# Lipoate–Protein Ligase: A Minibinder, Substitution by Substitution

The target is lipoate–protein ligase from Archaea, possibly a single domain of it: MKINIPSYQQGLYKSAGGLIRVFLKEKDGKIDDILFTGDFFIFPEDSLNIMAQSLKNAALDKKIIIDTLKEVYLKENVDSPGATPEDFANAVMAATSR

The starting design is a 93-residue minibinder: QTEREIEAVKALVKGQSFDLLDRDTFDNFLKSMDRVVERYRNSPRLRRIFVESILRLIEDRSKPGYNPEYGPKFSKEDAEYYMRRIRERFGVQ

This is the structural model for those sequences.
């Protein structure tokens, strides 16, 4: 994935499992579009897409984002060595205009 | 099943951006690879494909024509260092 997408905001967070990069498009205080990439490993291989879809239209609130990602982790049996739902949420918050 | 598993390994590797990979962070990256290699401990073919795919991705970062929009280009010297360290740790030529 490209490391710069012109119409997207970016956030970085360094987890114990690697760098997490977020590309974020905000609309009306909510996530309009979001993409995850970075230097981490995650299983199953489609987990990042499911996480991104689950966050569409979510409020840009750290607790809401963490809770949403925790549900995906449980439902999809996600395994991401050294990276946690909290780490991904931190990367999302780093991408915000705030 | 075997073809799907191979494609899953390749997809896992293709997601790597190497945005902040440098000599100081490389040991942490090797530890991440340890966890993946352990996951494939009972599948030597998938383990080999994983390691070889990572090596190819790193090598490609140093080649003419690499597009830096996908992450920083590596010098030949750095790419050779990373690949050597990976081969030493995981036993691949």
């Amino acid at each position: 994935m490209k490391i710069n997408i012109p119409s997207y905001q970016q956030g970085l967070y360094k987890s114990a499992g690697g760098l997490i990069r977020v590309f974020l498009k905000e609309k009306d205080g909510k996530i309009d579009d979001i993409l995850f990439t970075g230097d981490f490993f995650i299983f199953p291989e489609d987990s990042l897409n499911i996480m991104a879809q689950s966050l569409k239209n979510a409020a840009l609130d750290k607790k809401i984002i963490i809770d949403t990602l925790k549900e995906v982790y449980l439902k999809e049996n996600v395994d991401s060595p050294g990276a946690t739902p909290e780490d991904f949420a931190n990367a999302v918050m780093a991408a915000t205009s705030r | 099943q075997t073809e799907r598993e191979i494609e899953a390994v390749k997809a896992l590797v293709k997601g790597q951006s190497f945005d902040l990979l440098d000599r100081d962070t490389f040991d942490n990256f090797l530890k991440s690879m340890d966890r993946v290699v352990e996951r494939y401990r009972n599948s030597p073919r998938l383990r080999r494909i994983f390691v070889e795919s990572i090596l190819r991705l790193i090598e490609d970062r140093s080649k003419p024509g690499y597009n830096p929009e996908y992450g920083p280009k590596f010098s030949k010297e750095d790419a050779e260092y990373y690949m050597r360290r990976i081969r030493e740790r995981f036993g691949v030529q």

Every structure and every binding outcome below is computed, not measured, and any of them may be wrong.

## Ser32 to Gly

The Ser32 to Gly mutant is compared with the best design so far, which is still the starting design, and its binding is predicted to be equivalent. Ser32 sits on the binder's second helix, against the target's Phe41. Gly32 has no side chain and only grazes that ring. The small polar serine probably adds little to a greasy contact, so little is lost. Ser32 stays.

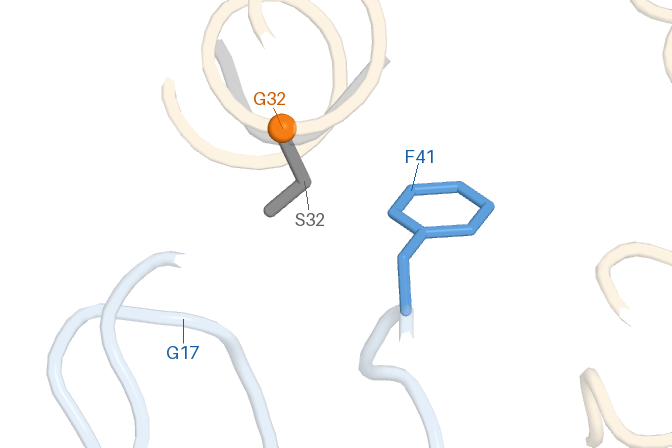
Close-up of Ser32 to Gly, with the old side chain in gray, the new one in orange and the target's Gly17 and Phe41 in blue. Throughout, dashed lines are the polar contacts of just the one model drawn; a bond that most other predictions lack is treated as absent in the text.

## Leu20 to Phe, Met33 to Leu

For the mutant carrying Leu20 to Phe and Met33 to Leu, predicted affinity for the target is similar to that of the best design so far. Binder Leu20, in a loop, rests against the target's Leu19; Phe20 keeps that contact and adds the target's Lys14. On the second helix, Met33 and its replacement Leu33 both lie against the target's Phe41. All four side chains are hydrophobic, which may be why the exchange changes so little. Neither substitution is carried forward.

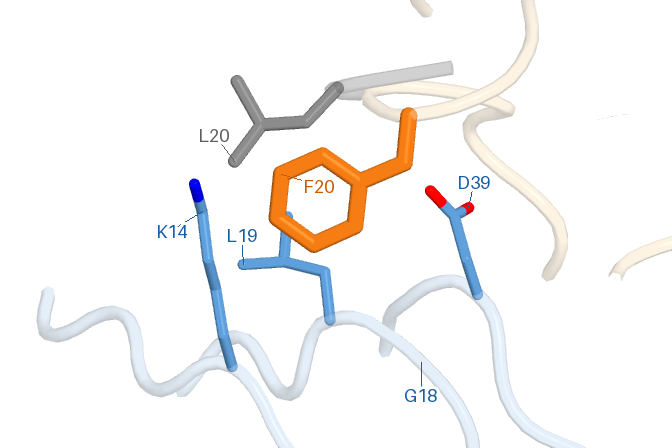
Close-up of Leu20 to Phe, with the target's Lys14, Gly18, Leu19 and Asp39.

## Gln16 to Tyr, Phe18 to Leu

If we introduce Gln16 to Tyr and Phe18 to Leu together, what we expect to see is looser binding. Both residues lie in the loop after the binder's first helix. Gln16 touches the target's Asp39 and Phe41, and its side chain hydrogen-bonds to the backbone of Phe40. Phe18 hydrogen-bonds to Asp39 through its own backbone. The model cannot place either new residue reliably, so the contacts do not explain the loss, and the two effects cannot be separated. The starting design remains the best design so far.

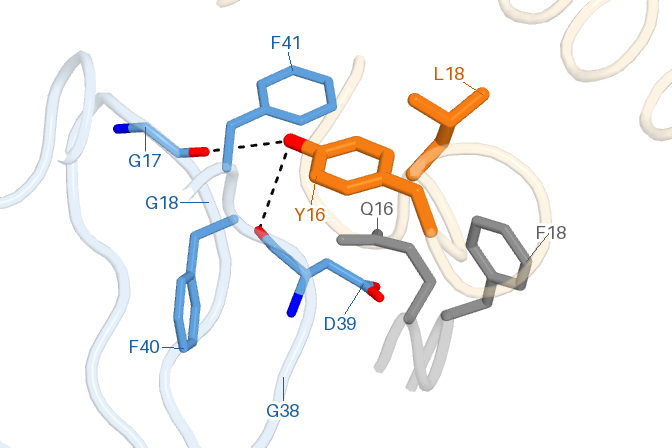
Close-up of Gln16 to Tyr and Phe18 to Leu, with the target's Gly17, Gly18, Gly38, Asp39, Phe40 and Phe41.

## Gln16 to Asn

The interaction made by the Gln16 to Asn mutant is predicted to gain strength over the best design so far. Asn16 keeps the contact with the target's Asp39 but gives up the one with Phe41 and the hydrogen bond to the backbone of Phe40. On paper that is a loss, so the contacts do not explain the gain. What can be said is that asparagine keeps the same polar amide on a shorter side chain. Asn16 is carried forward.

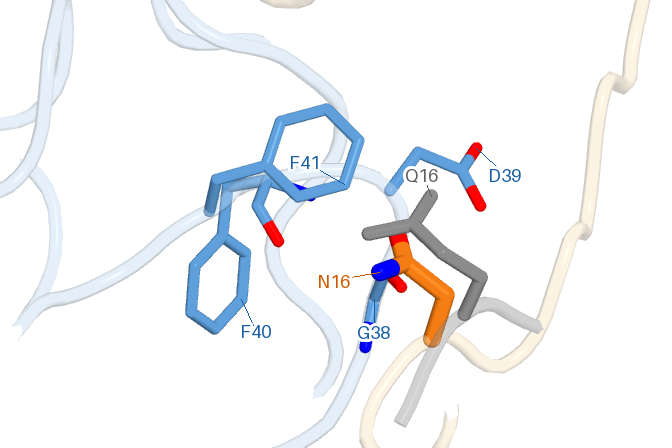
Close-up of Gln16 to Asn, with the target's Gly38, Asp39, Phe40 and Phe41.

## Asp19 to Glu

The Asp19 to Glu mutant is compared with the best design so far, and its binding is predicted to be worse. Asp19, in the same loop, forms a salt bridge with the target's Arg21, touches Leu19 and hydrogen-bonds to Asp39 through its backbone. Its negative charge also lies close to that of Asp39. Glu19 keeps the salt bridge and the Leu19 contact and reaches Ile3, but the backbone hydrogen bond disappears. Losing that bond may outweigh what the longer side chain gains. Asp19 stays for now.

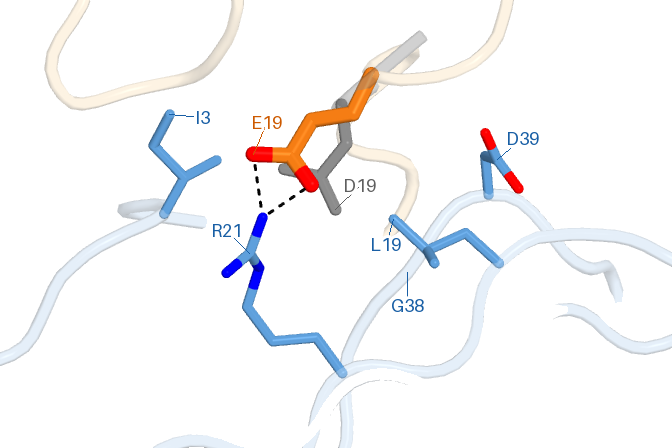
Close-up of Asp19 to Glu, with the target's Ile3, Leu19, Arg21, Gly38 and Asp39.

## Asn16 to Val, Thr25 to Asn

For the mutant carrying Asn16 to Val and Thr25 to Asn, predicted affinity for the target is far lower than that of the best design so far. Asn16 rests against the target's Asp39, while Thr25, on the second helix, only grazes Lys14, Leu19 and Asp39. Neither new residue has a reliable modelled position. Valine cannot hydrogen-bond through its side chain, which probably suits the surroundings of a charged aspartate poorly, though Asn25 may share the blame. Both substitutions are dropped.

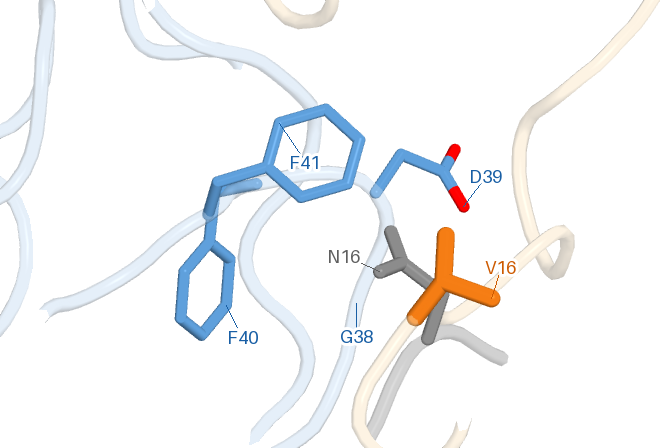
Close-up of Asn16 to Val, laid onto the earlier design's pose, with the target's Gly38, Asp39, Phe40 and Phe41.

## Asp19 to Glu, Arg35 to Leu

If we introduce Asp19 to Glu and Arg35 to Leu together, what we expect to see is tighter binding. Glu19 keeps the salt bridge with the target's Arg21 and, this time, the backbone hydrogen bond to Asp39. It also touches and hydrogen-bonds to Thr37. Leu35, on the second helix, lies against the target's Pro81 as Arg35 did.

The whole binder shifts in the model. Ala11 now meets the target's Phe43, Lys14 meets Glu45, and binder Leu12 trades Phe43 for Ile42, while Ser17 and Phe18 lose backbone hydrogen bonds to Gly38 and Asp39. Glutamate's longer acidic side chain may pay off once the backbone bond is kept, but the pair was tested together and Leu35 may matter as much. Both are carried forward.

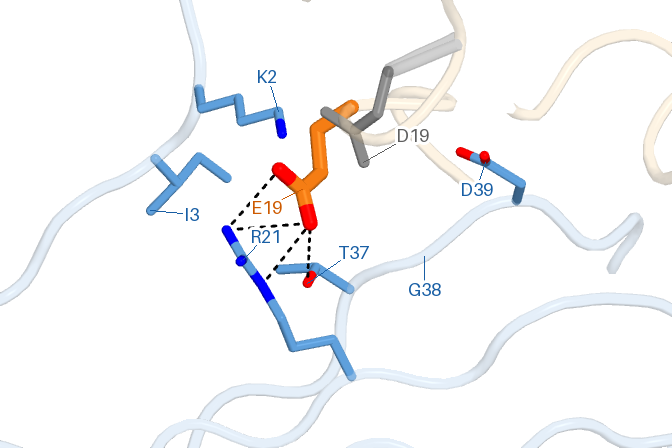
Close-up of Asp19 to Glu, with the old binder laid onto the new pose and the target's Lys2, Ile3, Arg21, Thr37, Gly38 and Asp39.

## Glu19 to Lys, Val36 to Asp, Phe50 to Tyr

The interaction made by the mutant with Glu19 to Lys, Val36 to Asp and Phe50 to Tyr is predicted to lose much of its strength against the best design so far. Glu19 holds the target's Arg21 and Thr37. Val36, on the second helix, rests against Phe41 and Pro81, and Phe50, on the third, against Phe41. None of the replacements is placed reliably. Lysine would set a positive charge near Arg21, and Asp36 a negative one beside greasy residues; either could plausibly hurt, but the test does not separate them. None is kept.

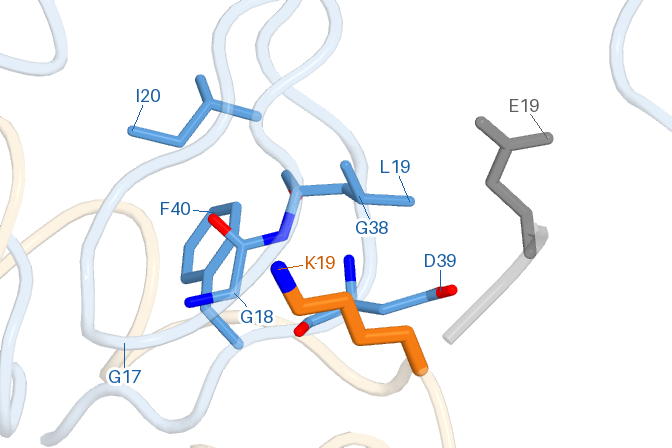
Close-up of Glu19 to Lys, laid onto the earlier design's pose, with the target's Gly17, Gly18, Leu19, Ile20, Gly38, Asp39 and Phe40.

## Val13 to Leu, Leu35 to Phe, Val36 to Ile

The mutant with Val13 to Leu, Leu35 to Phe and Val36 to Ile is compared with the best design so far, and its binding is predicted to be far worse. Position 13, on the first helix, grazes the target's Phe41 before and after. Ile36 keeps Val36's contacts with Phe41 and Pro81. Phe35 even adds Ala16, Gly17 and Gly82 to Pro81. Elsewhere, binder Leu12 loses Ile42 and Asn16 loses Leu48. These small losses hardly account for so large a drop; crowding by three bulkier side chains is one possibility. All three are dropped.

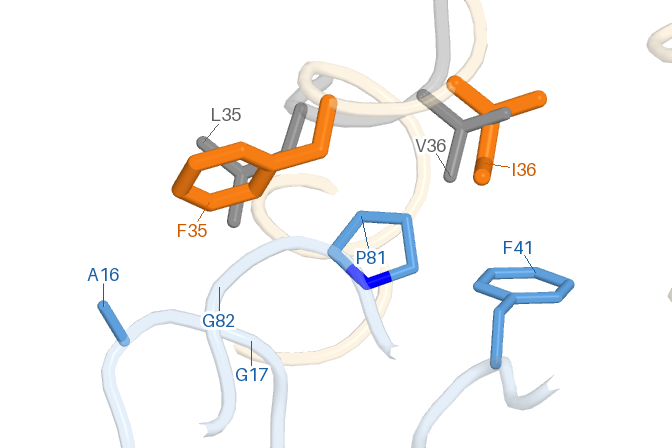
Close-up of Leu35 to Phe and Val36 to Ile, with the target's Ala16, Gly17, Phe41, Pro81 and Gly82.

## Leu21 to Lys, Asn28 to Ile, Lys73 to Asp

For the mutant carrying Leu21 to Lys, Asn28 to Ile and Lys73 to Asp, predicted affinity for the target is far lower than that of the best design so far. Leu21, in the loop, hydrogen-bonds to the target's Asp39 through its backbone; Lys21 makes no lasting contact. Asn28, on the second helix, hydrogen-bonds to the target's Lys14, whereas Ile28 merely rests against Lys14 and Gly18. Position 73, in a late loop, grazes Met1 either way. The two lost hydrogen bonds probably contribute, in shares that cannot be told apart. None is kept.

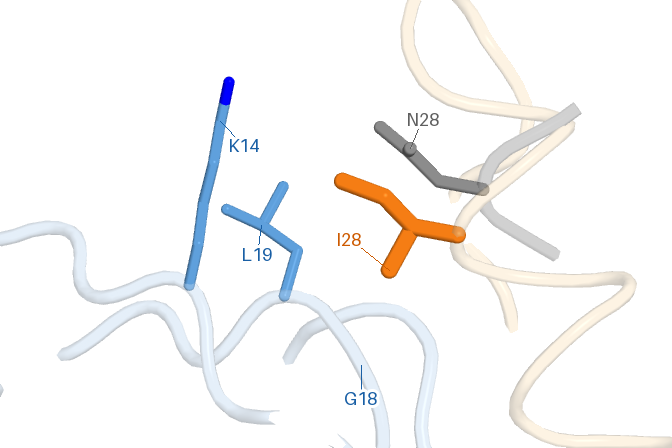
Close-up of Asn28 to Ile, with the target's Lys14, Gly18 and Leu19.

## Phe29 to His

If we introduce Phe29 to His, what we expect to see is much looser binding. Phe29, on the second helix, lies against the target's Phe41, one aromatic ring near another. His29 leaves that ring and only brushes Asp39. Nearby, Asn16 loses its hydrogen bond to the backbone of Gly38, and Phe18 loses its contacts with Gly38 and Asp39. Most likely, a greasy contact is given up with nothing firm in return. Phe29 stays.

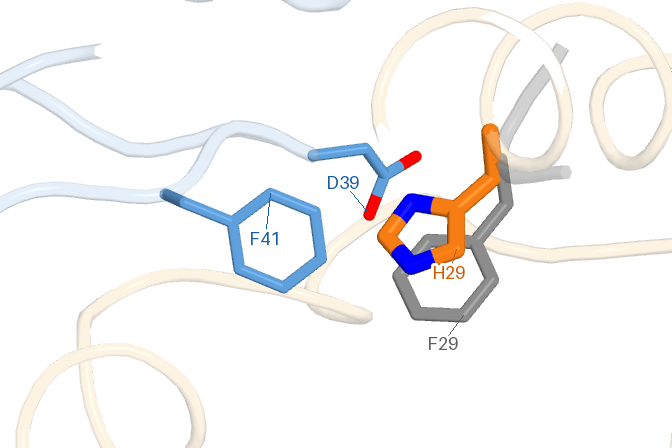
Close-up of Phe29 to His, with the target's Asp39 and Phe41.

## Asn16 to Gln, Glu19 to Gly, Val36 to Ile

The interaction made by the mutant with Asn16 to Gln, Glu19 to Gly and Val36 to Ile is predicted to lose much of its strength against the best design so far. Asn16 now touches the target's Phe40 and Leu48 and hydrogen-bonds to the backbones of Gly38 and Phe40. Glu19 still holds Arg21 and Thr37. None of the new residues is placed reliably. Glycine has no side chain with which to hold Arg21, a likely but unisolated cause. All three are dropped.

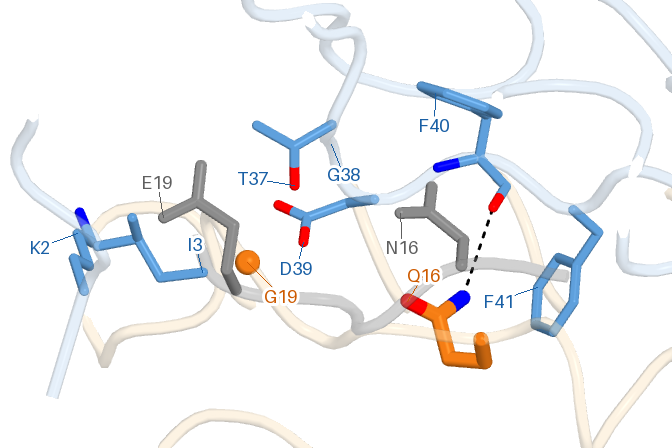
Close-up of Glu19 to Gly and Asn16 to Gln, with the target's Lys2, Ile3, Thr37, Gly38, Asp39, Phe40 and Phe41.

## Leu21 to Asp, Thr25 to Phe, Arg39 to Lys

The mutant with Leu21 to Asp, Thr25 to Phe and Arg39 to Lys is compared with the best design so far, and its binding is predicted to be far worse. Asp21 loses the backbone hydrogen bond to the target's Asp39 and only grazes Met1 and Lys2. Phe25 touches the target's Leu19 as Thr25 did, and Lys39 keeps Arg39's salt bridge with Asp79. A new negative charge in a loop that runs by Asp39 may be unwelcome, but no single substitution can be blamed. None is kept.

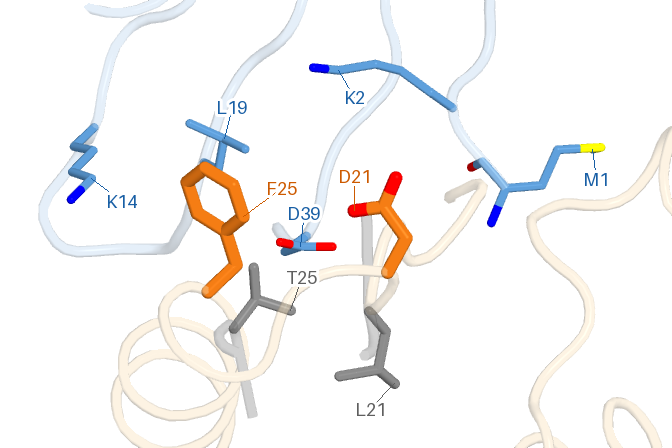
Close-up of Thr25 to Phe and Leu21 to Asp, with the target's Met1, Lys2, Lys14, Leu19 and Asp39.

## Glu19 to Asp, Leu35 to Arg, Ile54 to Val

For the mutant carrying Glu19 to Asp, Leu35 to Arg and Ile54 to Val, predicted affinity for the target is far lower than that of the best design so far. The pose shifts again. Asp19 keeps the salt bridge with the target's Arg21 but loses Thr37, and its charge is again close to Asp39. Arg35 still rests against Pro81. On the third helix, Ile54 touches Phe41, while the smaller Val54 finds no steady contact. Less greasy packing and the crowded negative charges may both contribute. All three are dropped.

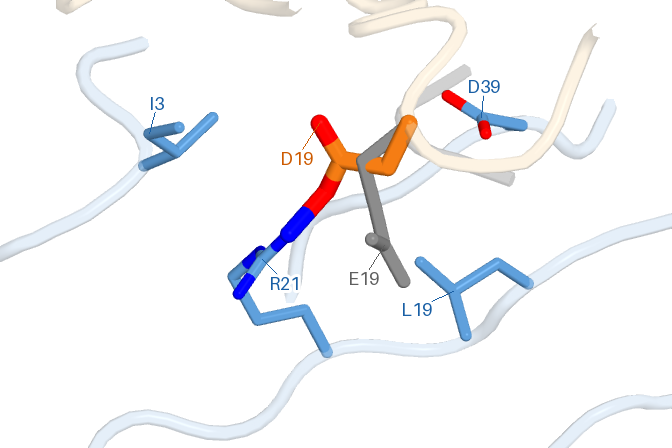
Close-up of Glu19 to Asp, with the old binder laid onto the new pose and the target's Ile3, Leu19, Arg21 and Asp39.

## Asn16 to Leu, Glu19 to Leu, Leu35 to Asn

If we introduce Asn16 to Leu, Glu19 to Leu and Leu35 to Asn together, what we expect to see is much looser binding. The first two replace polar side chains that hydrogen-bond to the target with greasy ones, and the third puts a polar side chain where Leu35 meets Pro81. No new residue has a reliable position. Leucine cannot form Glu19's salt bridge with Arg21, which is a probable part of the loss. None is kept.

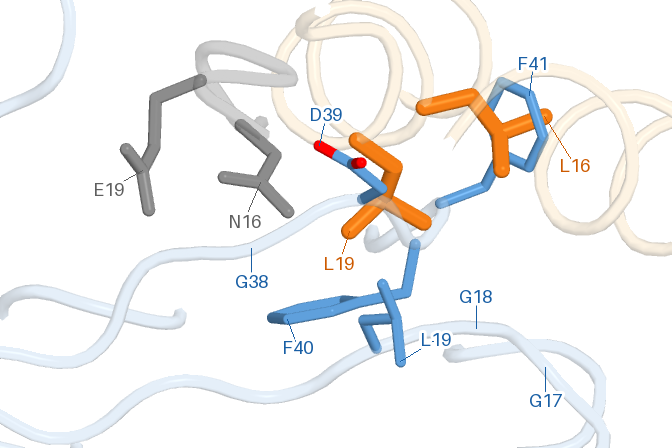
Close-up of Glu19 to Leu and Asn16 to Leu, laid onto the earlier design's pose, with the target's Gly17, Gly18, Leu19, Gly38, Asp39, Phe40 and Phe41.

## Ala11 to Gly, Phe29 to His, Lys73 to Tyr

The interaction made by the mutant with Ala11 to Gly, Phe29 to His and Lys73 to Tyr is predicted to gain strength over the best design so far. His29 again leaves the target's Phe41, but now rests against Asp39 and hydrogen-bonds to it. Tyr73 settles against Met1, which Lys73 only grazed. Gly11 barely meets Phe43, a contact binder Leu12 takes up. Asn16 also turns to Asp39, giving up Leu48 and the backbone of Gly38.

A polar histidine plausibly suits an acidic residue when the bond actually forms. Since His29 alone is predicted to do badly, the credit belongs to the combination. All three are carried forward.

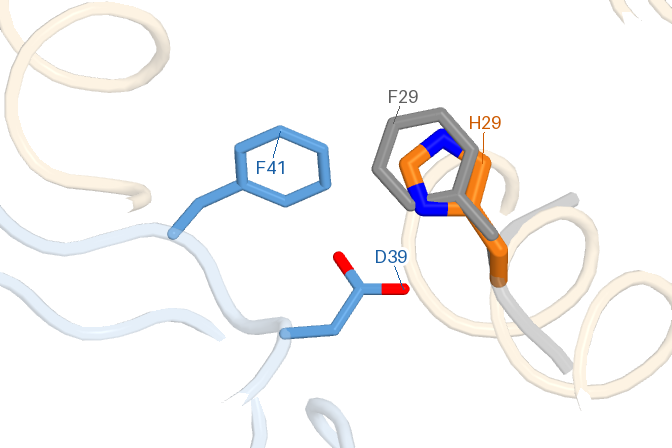
Close-up of Phe29 to His, with the target's Asp39 and Phe41.

## Phe18 to Tyr, Leu20 to Met

The mutant with Phe18 to Tyr and Leu20 to Met is compared with the best design so far, and its binding is predicted to be far worse. Position 18 touches the target only lightly before and after. Met20 keeps Leu20's contacts with the target's Leu19, Arg21 and Gly38 and adds Leu12, but loses a backbone hydrogen bond with Gly38. Next door, Glu19 loses its contact with Lys2 and hydrogen bonds to Ile3 and Gly38. Those lost polar ties are the likelier cause, though which substitution disturbs them is unclear. Neither is kept.

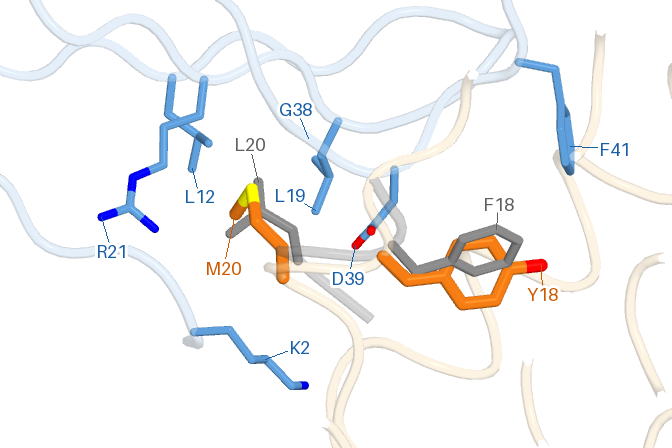
Close-up of Leu20 to Met and Phe18 to Tyr, with the target's Lys2, Leu12, Leu19, Arg21, Gly38, Asp39 and Phe41.

## The best design

The overall best is the mutant with Gly11, Asn16, Glu19, His29, Leu35 and Tyr73, and its binding is predicted to be far stronger than the starting design's: QTEREIEAVKGLVKGNSFELLDRDTFDNHLKSMDLVVERYRNSPRLRRIFVESILRLIEDRSKPGYNPEYGPYFSKEDAEYYMRRIRERFGVQ

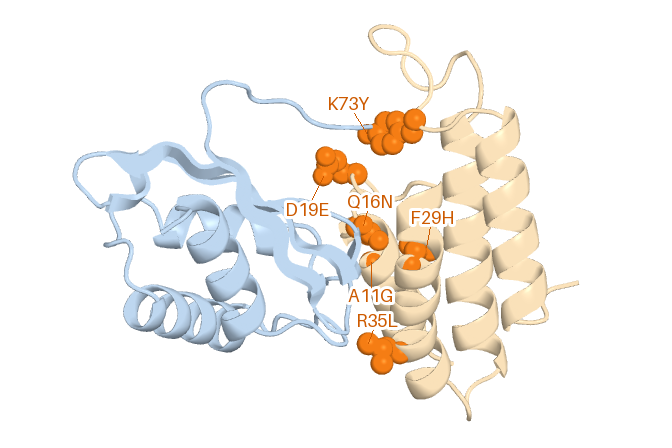
The whole final complex, with the target in pale blue, the binder in pale orange and the side chains that differ from the start as orange spheres.

## What this target wants from a binder

The predictions favor a greasy core around the target's Phe41, supplied by binder Leu12, Met33, Val36, Phe50 and Ile54. Mutants that alter Val36, Phe50 or Ile54 all do far worse, though always alongside other substitutions. Met33 to Leu appears tolerable.

Beside that core, the loop from 16 to 22 wants polar and acidic side chains in specific places. Position 16 favors asparagine; its advantage over glutamine is the one result here isolated in a gain. Position 19 favors an acid facing Arg21, with glutamate preferred only in the pose that arrived with Leu35. Lysine, glycine and leucine there all appear in mutants that fare far worse. Leu21 is best left alone, since both mutants that change it do far worse.

Near Asp39, a histidine at 29 is favored only if it truly bonds, and only in the company tested. Arg39 facing Asp79, Asp22 facing Lys2, and Tyr70 and Tyr73 against Met1 complete the predicted interface.

What to avoid, then, is a greasy side chain at 16 or 19, a positive charge facing Arg21, and extra negative charge near Asp39. Added contacts alone are a poor guide: some mutants gain them and are still predicted to bind far worse.